The starting design is a nanobody that lies against a DUF35 domain-containing protein from Microbacterium, using both its CDR3 loop and one face of its framework. All structures and binding effects described here are computed, not measured, and may be mistaken.

Target sequence: MTPDEEYWNHCARGELRLQRCDDCGAWLSPPATSCRECLSTRLTWTAASGRATVWSWIRMHRKYFAAPEFAPPYVVGMVLLEEGVRLISSIATPEGIRDPAVEPAVDAPLTLYFDEEPDAEGRRLPRFRLTEA

Starting nanobody: QVQLQESGGGLVQAGGSLRLSCVASGRISSDNMMVWFRQAPGKERKFVAAILREETYYAESVKGRFTISRDNAKNTVHLQMNSLKPEDTAVYYCHSARPYSIFEYWGKGTQVTVSS

Here is the predicted structure of the unmutated complex.
């Protein structure tokens, strides 16, 4: 099983997992065969807390650009997981609505959630909503 | 392990042009979103431009002035920056990732300084 397949299998079970070094505790991204900090090969896929912050974002206004991962136009963000890993995802209202009018502040807290159903490619996507104040 | 290296930054007068390049050490799939971000000292990190396959996306502040392009054969992404303004001064970072995935790569950044 490739690291990519393992990541998506965990997402299908509603878990966002990252490799963590058993020896020094470092969180890894991208996945590796050895720890970048201490060179250990003892790496375990470990569930992330689900807490994140807005690192950066963009509002997509072009109705004619619909990528499978980003259709239709919504706020798209670079999110920073508590574990120090970043990923590109959607940013929704606290209620989980992907409202194109949302205006997230940089560093605003985010909470992980997964779609209830897989997408057209069979993936359950890790998504983020603004954490209620 | 893919590594990204930015080049092409520097000092330029307002109204001038620069072309940034981001070269990857290994093959990057066309399904990877390639992104340029920028950050000026004491300012928020800002999205600048992105390309995913043939689709391009731009921040409103750079639309019409900046053009992102991708050369898959050379594993390179370019950012052509025209009509530069002092507010474009920042460190520019190249980023590559598949959306929703933790397989993501960053460059170390290249400084762009636009003087009046």
């Amino acid at each position: 099983m490739t690291p990519d397949e393992e990541y998506w299998n965990h997402c299908a079970r509603g878990e966002l997992r990252l490799q963590r070094c058993d020896d020094c505790g470092a969180w890894l991204s991208p996945p590796a065969t050895s720890c970048r900090e201490c060179l250990s090969t003892r790496l375990t896929w470990t569930a992330a807390s689900g807490r994140a912050t807005v690192w950066s974002w963009i509002r997509m206004h072009r109705k004619y650009f619909a990528a499978p991962e980003f259709a239709p136009p919504y706020v798209v963000g670079m999110v920073l997981l508590e574990e120090g890993v970043r990923l590109i995802s959607s940013i929704a209202t606290p209620e989980g609505i992907r409202d194109p009018a949302v205006e997230p502040a940089v560093d605003a807290p985010l909470t992980l959630y997964f779609d209830e159903e897989p997408d057209a490619e069979g993936r359950r996507l890790p998504r983020f909503r603004l954490t209620e104040a | 392990q893919v590594q990204l290296q930015e080049s092409g930054g520097g000092l330029v007068q307002a109204g001038g042009s620069l072309r940034l390049s981001c070269v990857a050490s290994g093959r990057i799939s066309s399904d990877n979103m390639m992104v340029w971000f920028r950050q000026a000292p004491g300012k928020e990190r800002k999205f600048v431009a992105a390309i995913l396959r043939e689709e391009t996306y731009y921040a409103e502040s750079v639309k019409g002035r900046f053009t992102i392009s991708r050369d898959n054969a050379k594993n390179t992404v370019h950012l052509q920056m025209n009509s530069l303004k002092p507010e474009d001064t920042a460190v520019y970072y190249c980023h590559s990732a598949r959306p929703y995935s933790i397989f993501e790569y960053w460059g170390k950044g290249t400084q762009v300084t636009v003087s009046s």

Numbering runs sequentially along each chain, not by an antibody scheme. The nanobody's framework residues F37, F47 and W106 cover a target surface formed by W55, S56, I58, M78 and R86, while its R45 makes a salt bridge to target D107. In CDR3, Y100 pairs its backbone with target I88, I102 fills a hydrophobic patch, and F103 rests against target P3, D4 and P31. CDR2 reaches target M60, F65 and F70.

## Variant 1

Binder L52 leans on target F70, and binder R53 grazes target E69. Binder Y100 lies against the target's W8, S89, L125 and P126 and hydrogen-bonds to its Y7, I88 and R127. What does L52->I/R53->E/Y100->L do?

Result: Predicted binding is much weaker, and the starting design stays. The variant cannot be placed reliably on the target, so its contacts are unknown. Losing the well-connected ring at position 100 is a plausible cause, although the other replacements may contribute.

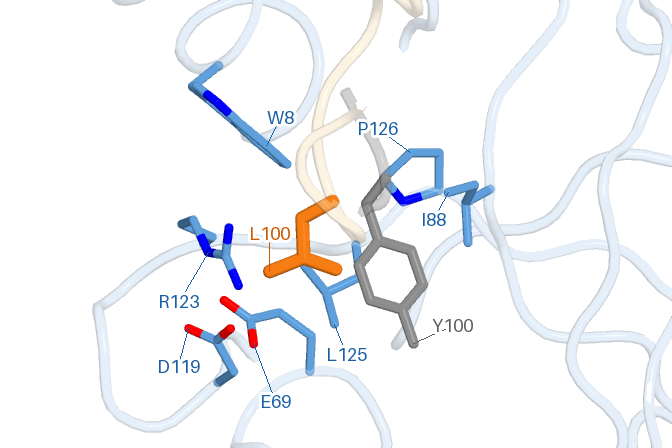
Y100->L is laid onto the earlier design's pose, with the old side chain gray, the new one orange, and target residues including W8, I88, L125 and P126 blue. In every panel, a dashed line is a polar contact in that particular model; the text counts only contacts that most of the models share.

## Variant 2

In CDR3, S101 makes only light contact with target D4, Y7, W8 and L87. What happens when S101->A removes its hydroxyl?

Result: The replacement is predicted to be harmful and is dropped. Alanine still brushes target Y7, W8 and L87, but no longer D4. The hydroxyl may suit that polar neighbor or help shape the loop, though the contacts change too little to settle this.

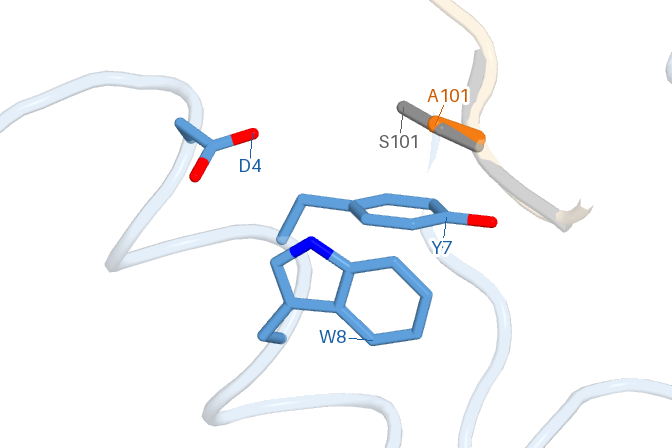
S101->A is shown beside target D4, Y7 and W8.

## Variant 3

In CDR2, L52 meets target F70 and T56 has no lasting contact. In CDR3, P99 just reaches target F70, I88 and R123. How does L52->S/T56->A/P99->R fare?

Result: The predicted effect is negative, so the set is discarded. Binder R99 lies against target F65, F70 and I88, but S52 only skims target F65, and A56 stays clear. The added contact may not repay the loss of leucine's packing or proline's stiffness.

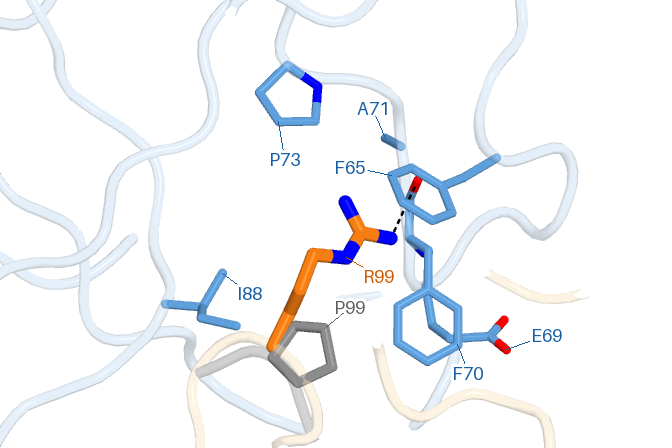
P99->R is shown with target residues including F65, F70 and I88.

## Variant 4

Binder T56 is free of the target, H95 sits against target M78 and I88, and Y100 has its hydrogen bond to target R127. What follows from T56->W/H95->M/Y100->F?

Result: The combination is predicted to be harmless but no improvement, and is not kept. Binder W56 grazes target Y64 and F65, and M95 keeps the histidine's partners. F100 retains both backbone hydrogen bonds and rests against target R127 instead of bonding to it. This suggests that the ring matters more than its hydroxyl, although new contacts from binder E55 and E104 could mask a loss.

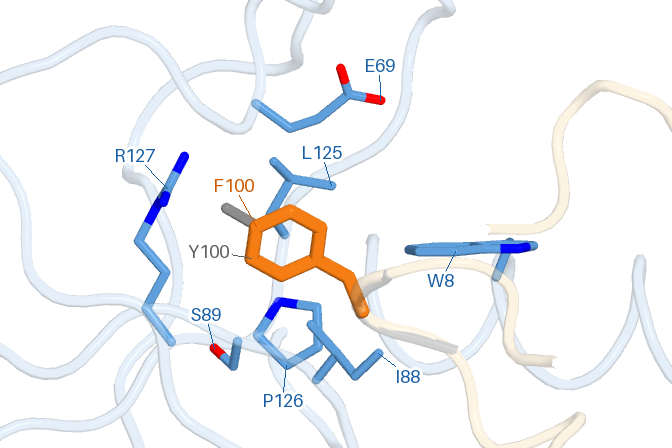
Y100->F is shown among target residues including I88, S89, L125, P126 and R127.

## Variant 5

Binder S101 is small and only lightly engages target D4, Y7, W8 and L87. What does a large aromatic side chain, S101->W, do here?

Result: Predicted binding is weaker, and serine stays. The tryptophan presses against target D4, Y7, W8 and P31 and pairs its backbone with target I88. However, the nanobody shifts, its R45 losing the salt bridge to target D107 and its E44 leaving target V106. Making room for the ring seems to cost contacts elsewhere.

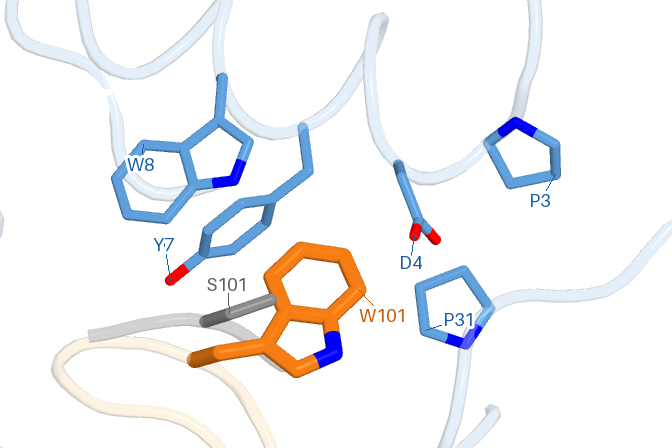
S101->W is shown with target P3, D4, Y7, W8 and P31.

## Variant 6

Binder E55 brushes target F65 and A66. Binder P99 is similarly loose against target F70, I88 and R123, as is S101 near target D4. What is the effect of E55->D/P99->I/S101->R?

Result: The set is predicted to be very harmful and is rejected. In a shifted pose, binder D55 bonds to target R62 and Y64, and I99 meets target F65, F70 and V76. But R101 lands near the like-charged target R123, and binder Y100 loses both backbone hydrogen bonds. Dislodging CDR3 probably outweighs the gains, though no single replacement can be blamed.

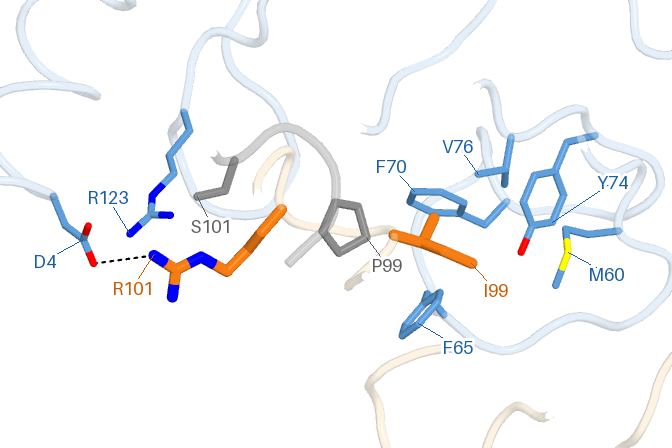
P99->I/S101->R is shown with target residues including F65, F70, V76 and R123.

## Variant 7

Binder E55 has only glancing contact with target F65 and A66. What does E55->D do on its own?

Result: Predicted binding is stronger, making this the best design so far. D55 sits against target A66 and hydrogen-bonds to its backbone. Binder F47 also gains contact with target W57, and L52 with target A67. Aspartate carries the same charge on a shorter side chain, which probably positions it better against this target loop.

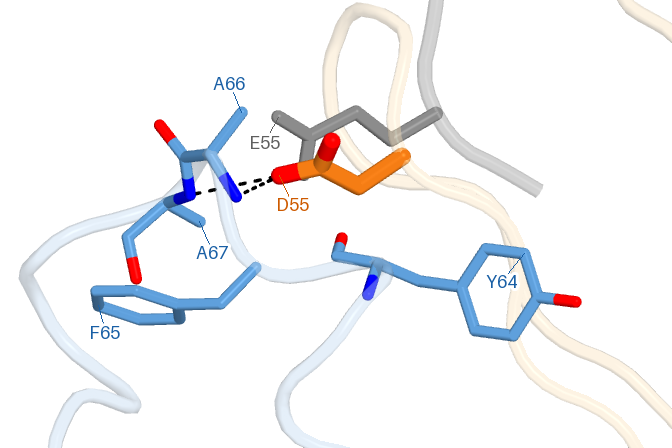
E55->D is shown beside target Y64, F65, A66 and A67.

## Variant 8

With D55 carried forward, binder L52 touches target A67 and F70, while S29 in CDR1 and E54 in CDR2 make no lasting contact. How does S29->P/L52->Y/E54->G compare?

Result: The predicted effect is neutral, and the set is not adopted. None of the new residues holds a contact with the target, though binder P99 settles against target I88. Either the leucine's contacts are dispensable or other changes offset their loss.

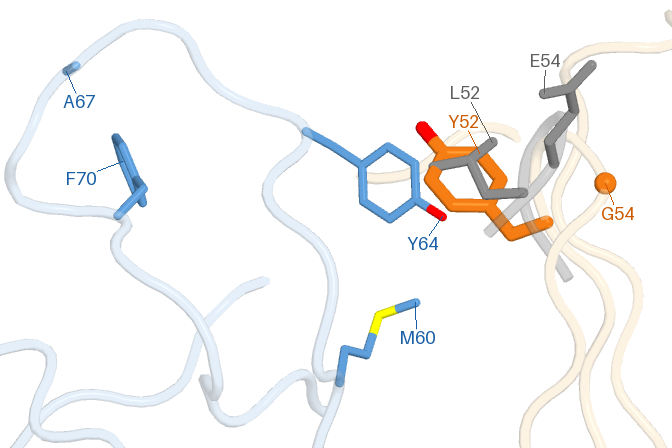
L52->Y/E54->G is shown with target M60, Y64, A67 and F70.

## Variant 9

I28, in CDR1, has no regular partner on the target. Does exchanging it for its isomer, I28->L, matter?

Result: The replacement is predicted to be harmful and is left out. L28 also stays off the target. Elsewhere, binder R45 loses its hydrogen bond to target W55 and its salt bridge to target D107, while binder R98 gains a salt bridge to target D4. The effect may be indirect, as nothing at position 28 explains it.

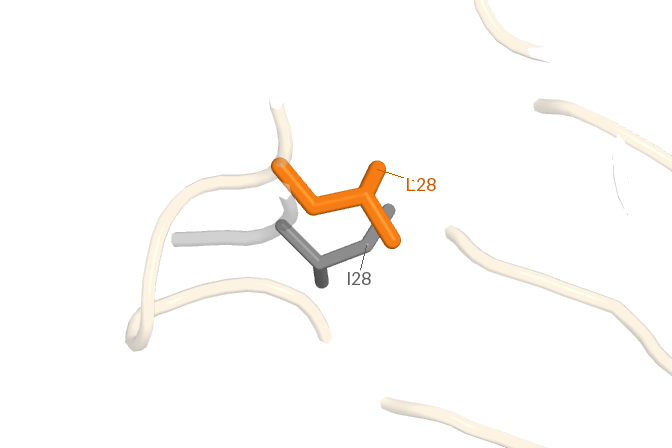
I28->L is shown with no target residue close enough to draw.

## Variant 10

Neither S29 nor M34 in CDR1 engages the target, while binder L52 meets target A67 and F70. What comes of S29->P/M34->D/L52->Y?

Result: The predicted effect is positive, and all three replacements join D55 in the best design so far. None makes a lasting target contact, and binder F47 loses target W57, so the contacts do not explain the gain. Comparison with variant 8 points to adding D34 or keeping E54, perhaps through loop shape, but cannot separate the two.

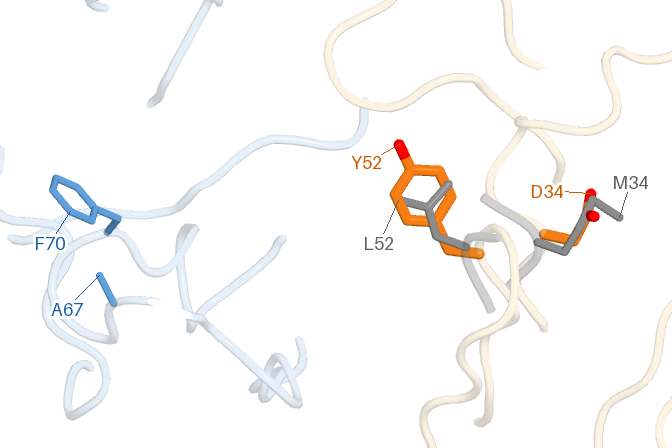
M34->D/L52->Y is shown with target A67 and F70.

## Variant 11

Binder Y100 still lies against target S89, L125 and P126, with hydrogen bonds to target Y7, I88 and R127. What happens with a positive charge here, Y100->R?

Result: Predicted binding is far weaker, so tyrosine stays. The arginine forms salt bridges with target D119 and E121 and touches target F65 and F70. The pose shifts, however, and the backbone hydrogen bonds at position 100 disappear, as does the one from binder F47 to target S56. The new charge pairs apparently cannot replace the ring that seats CDR3.

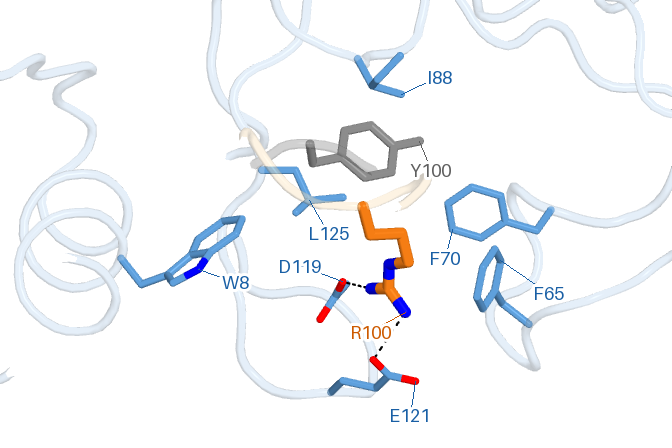
Y100->R is shown with target residues including F65, F70, D119 and E121.

## Variant 12

Binder I28 remains out of contact, but its loop now carries P29 and D34. What does I28->L do in this setting?

Result: Here it is predicted to be harmless, with no gain, and is not kept. L28 again has no target partner, while binder F47 picks up target W57 and Y52 picks up target A67. Binder R45 keeps its bonds this time, suggesting that the replacement's effect depends on the surrounding sequence.

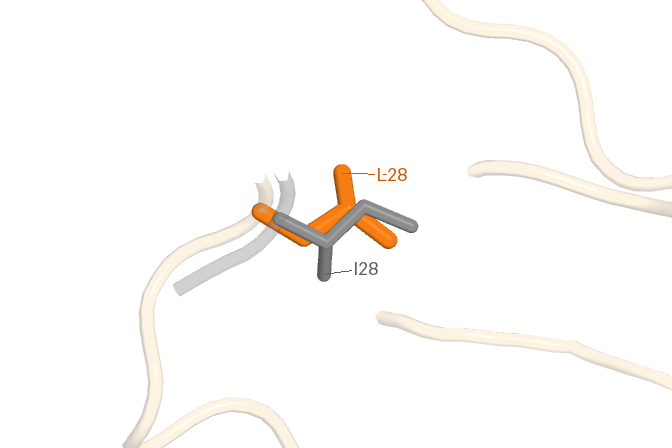
I28->L is shown without target residues, as none lies near enough.

## Variant 13

Binder Y57 rests on target M60, and R98 currently forms a salt bridge with target D4. Binder I102 nestles among target Y7, L18, P31, W45 and V85. How does Y57->F/R98->Q/I102->F fare?

Result: Predicted binding is weaker, and the set is dropped. F57 keeps target M60, but Q98 cannot form the salt bridge. F102 gains partners including target L16, L81 and L87 while leaving P31 and W45, and binder R45 loses its bonds to target W55 and D107. The lost charge or the bulkier ring could be responsible.

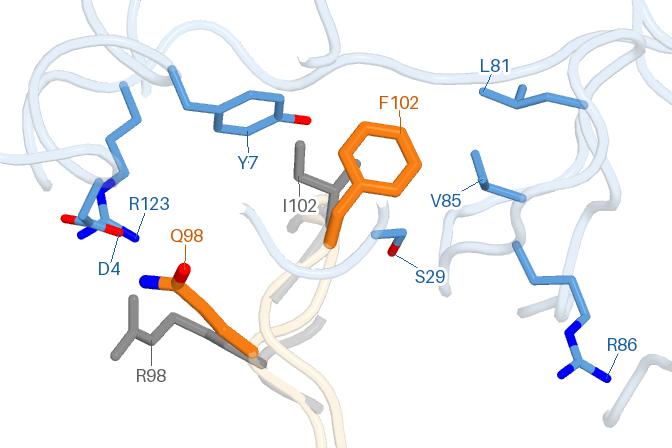
R98->Q/I102->F is shown with target residues including D4, Y7, L81, V85 and R123.

## Variant 14

E104, in CDR3, lies against target R86. What does shortening it with E104->D do?

Result: The replacement is predicted to be helpful and enters the best design so far. D104 only skims target S29, P30 and R86. Binder F47 regains target W57, while I102 loses a backbone hydrogen bond to target S29. The shorter side chain may let the loop settle more easily, but the contacts offer no clear explanation.

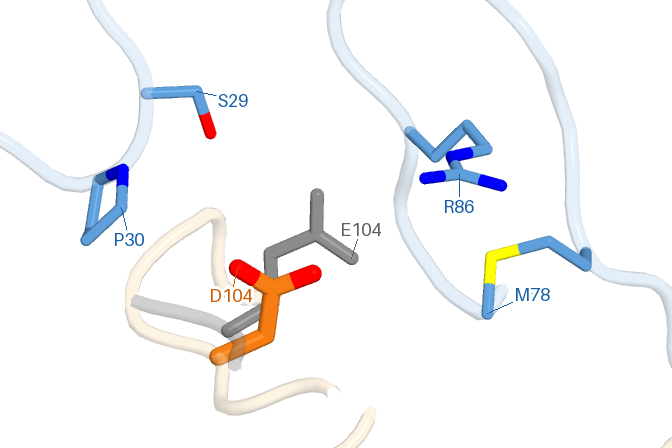
E104->D is shown with target S29, P30, M78 and R86.

## Variant 15

Binder Y100 holds its ring against target S89, L125 and P126 and hydrogen-bonds to target R127. What about a larger aromatic, Y100->W?

Result: The predicted effect is negative, and tyrosine is retained. Tryptophan preserves both backbone hydrogen bonds, adds contact with target W8, and bonds to target S89 instead of R127. Nearby, binder I102 loses target V85. Since phenylalanine also lacks the R127 bond yet is tolerated within variant 4, ring size or shape is the likelier problem.

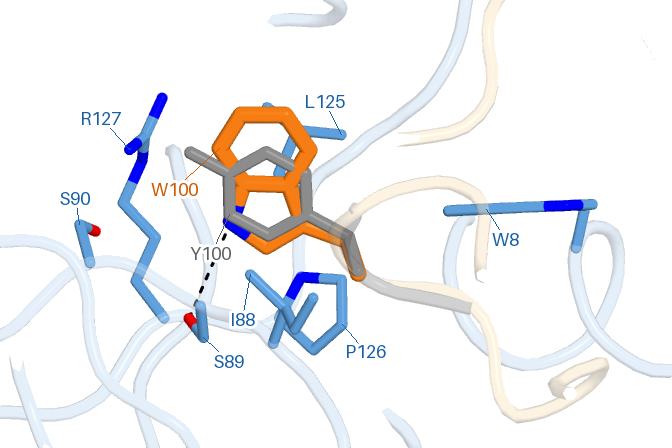
Y100->W is shown with target residues including W8, S89, L125 and R127.

## Variant 16

Binder S101 now lightly touches target Y7, W8 and L87. What does S101->Y, which carries a hydroxyl on a ring, do?

Result: It is predicted to be very harmful and is not kept. The tyrosine hydrogen-bonds to target D4 and lies against target Y7 and W8, but binder I102 loses target P31 and F47 loses target W57. With alanine and tryptophan also unfavorable, this position seems to suit a side chain that is both small and polar.

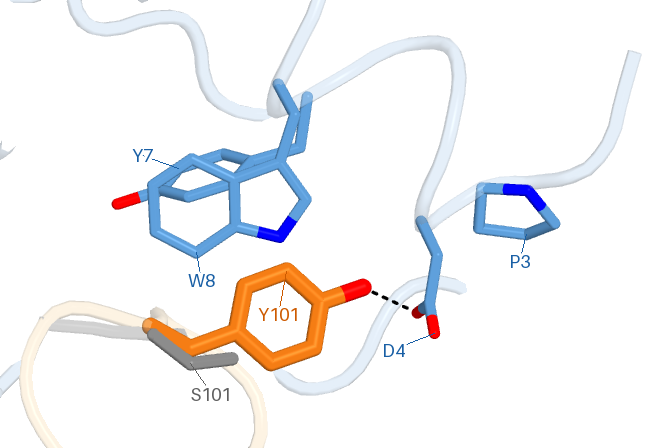
S101->Y is shown beside target P3, D4, Y7 and W8.

## What this target wants

The best design overall is variant 14, which carries S29->P/M34->D/L52->Y/E55->D/E104->D. Its predicted binding is much stronger than that of the starting design, and its interface is modelled with confidence.

Final nanobody: QVQLQESGGGLVQAGGSLRLSCVASGRIPSDNMDVWFRQAPGKERKFVAAIYREDTYYAESVKGRFTISRDNAKNTVHLQMNSLKPEDTAVYYCHSARPYSIFDYWGKGTQVTVSS

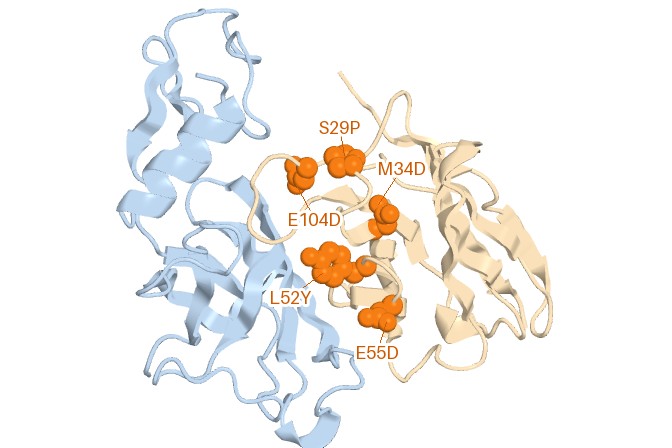
The final complex is shown with the target pale blue, the binder pale orange, and side chains that differ from the start as orange spheres.

The predictions favor preserving the core of CDR3. Position 100 suits tyrosine, or possibly phenylalanine, with its backbone paired to target I88. Tryptophan is less favorable there, and arginine far less. Position 101 favors serine, while hydrophobic I102 and F103 cover the patch around target Y7 and P31.

In the framework, aromatic F37, F47 and W106 cover the target strands around W55 and M78, and R45 pairs with target D107. These binder residues are never replaced, but each variant seen to lose that salt bridge has weaker predicted binding.

The predicted gains lie around this core: aspartate over glutamate at binder positions 55 and 104, and S29->P/M34->D/L52->Y as a group. The predictions argue against bulk at position 101, and against new local contacts that come at the cost of the backbone hydrogen bonds at position 100 or the seating of the framework.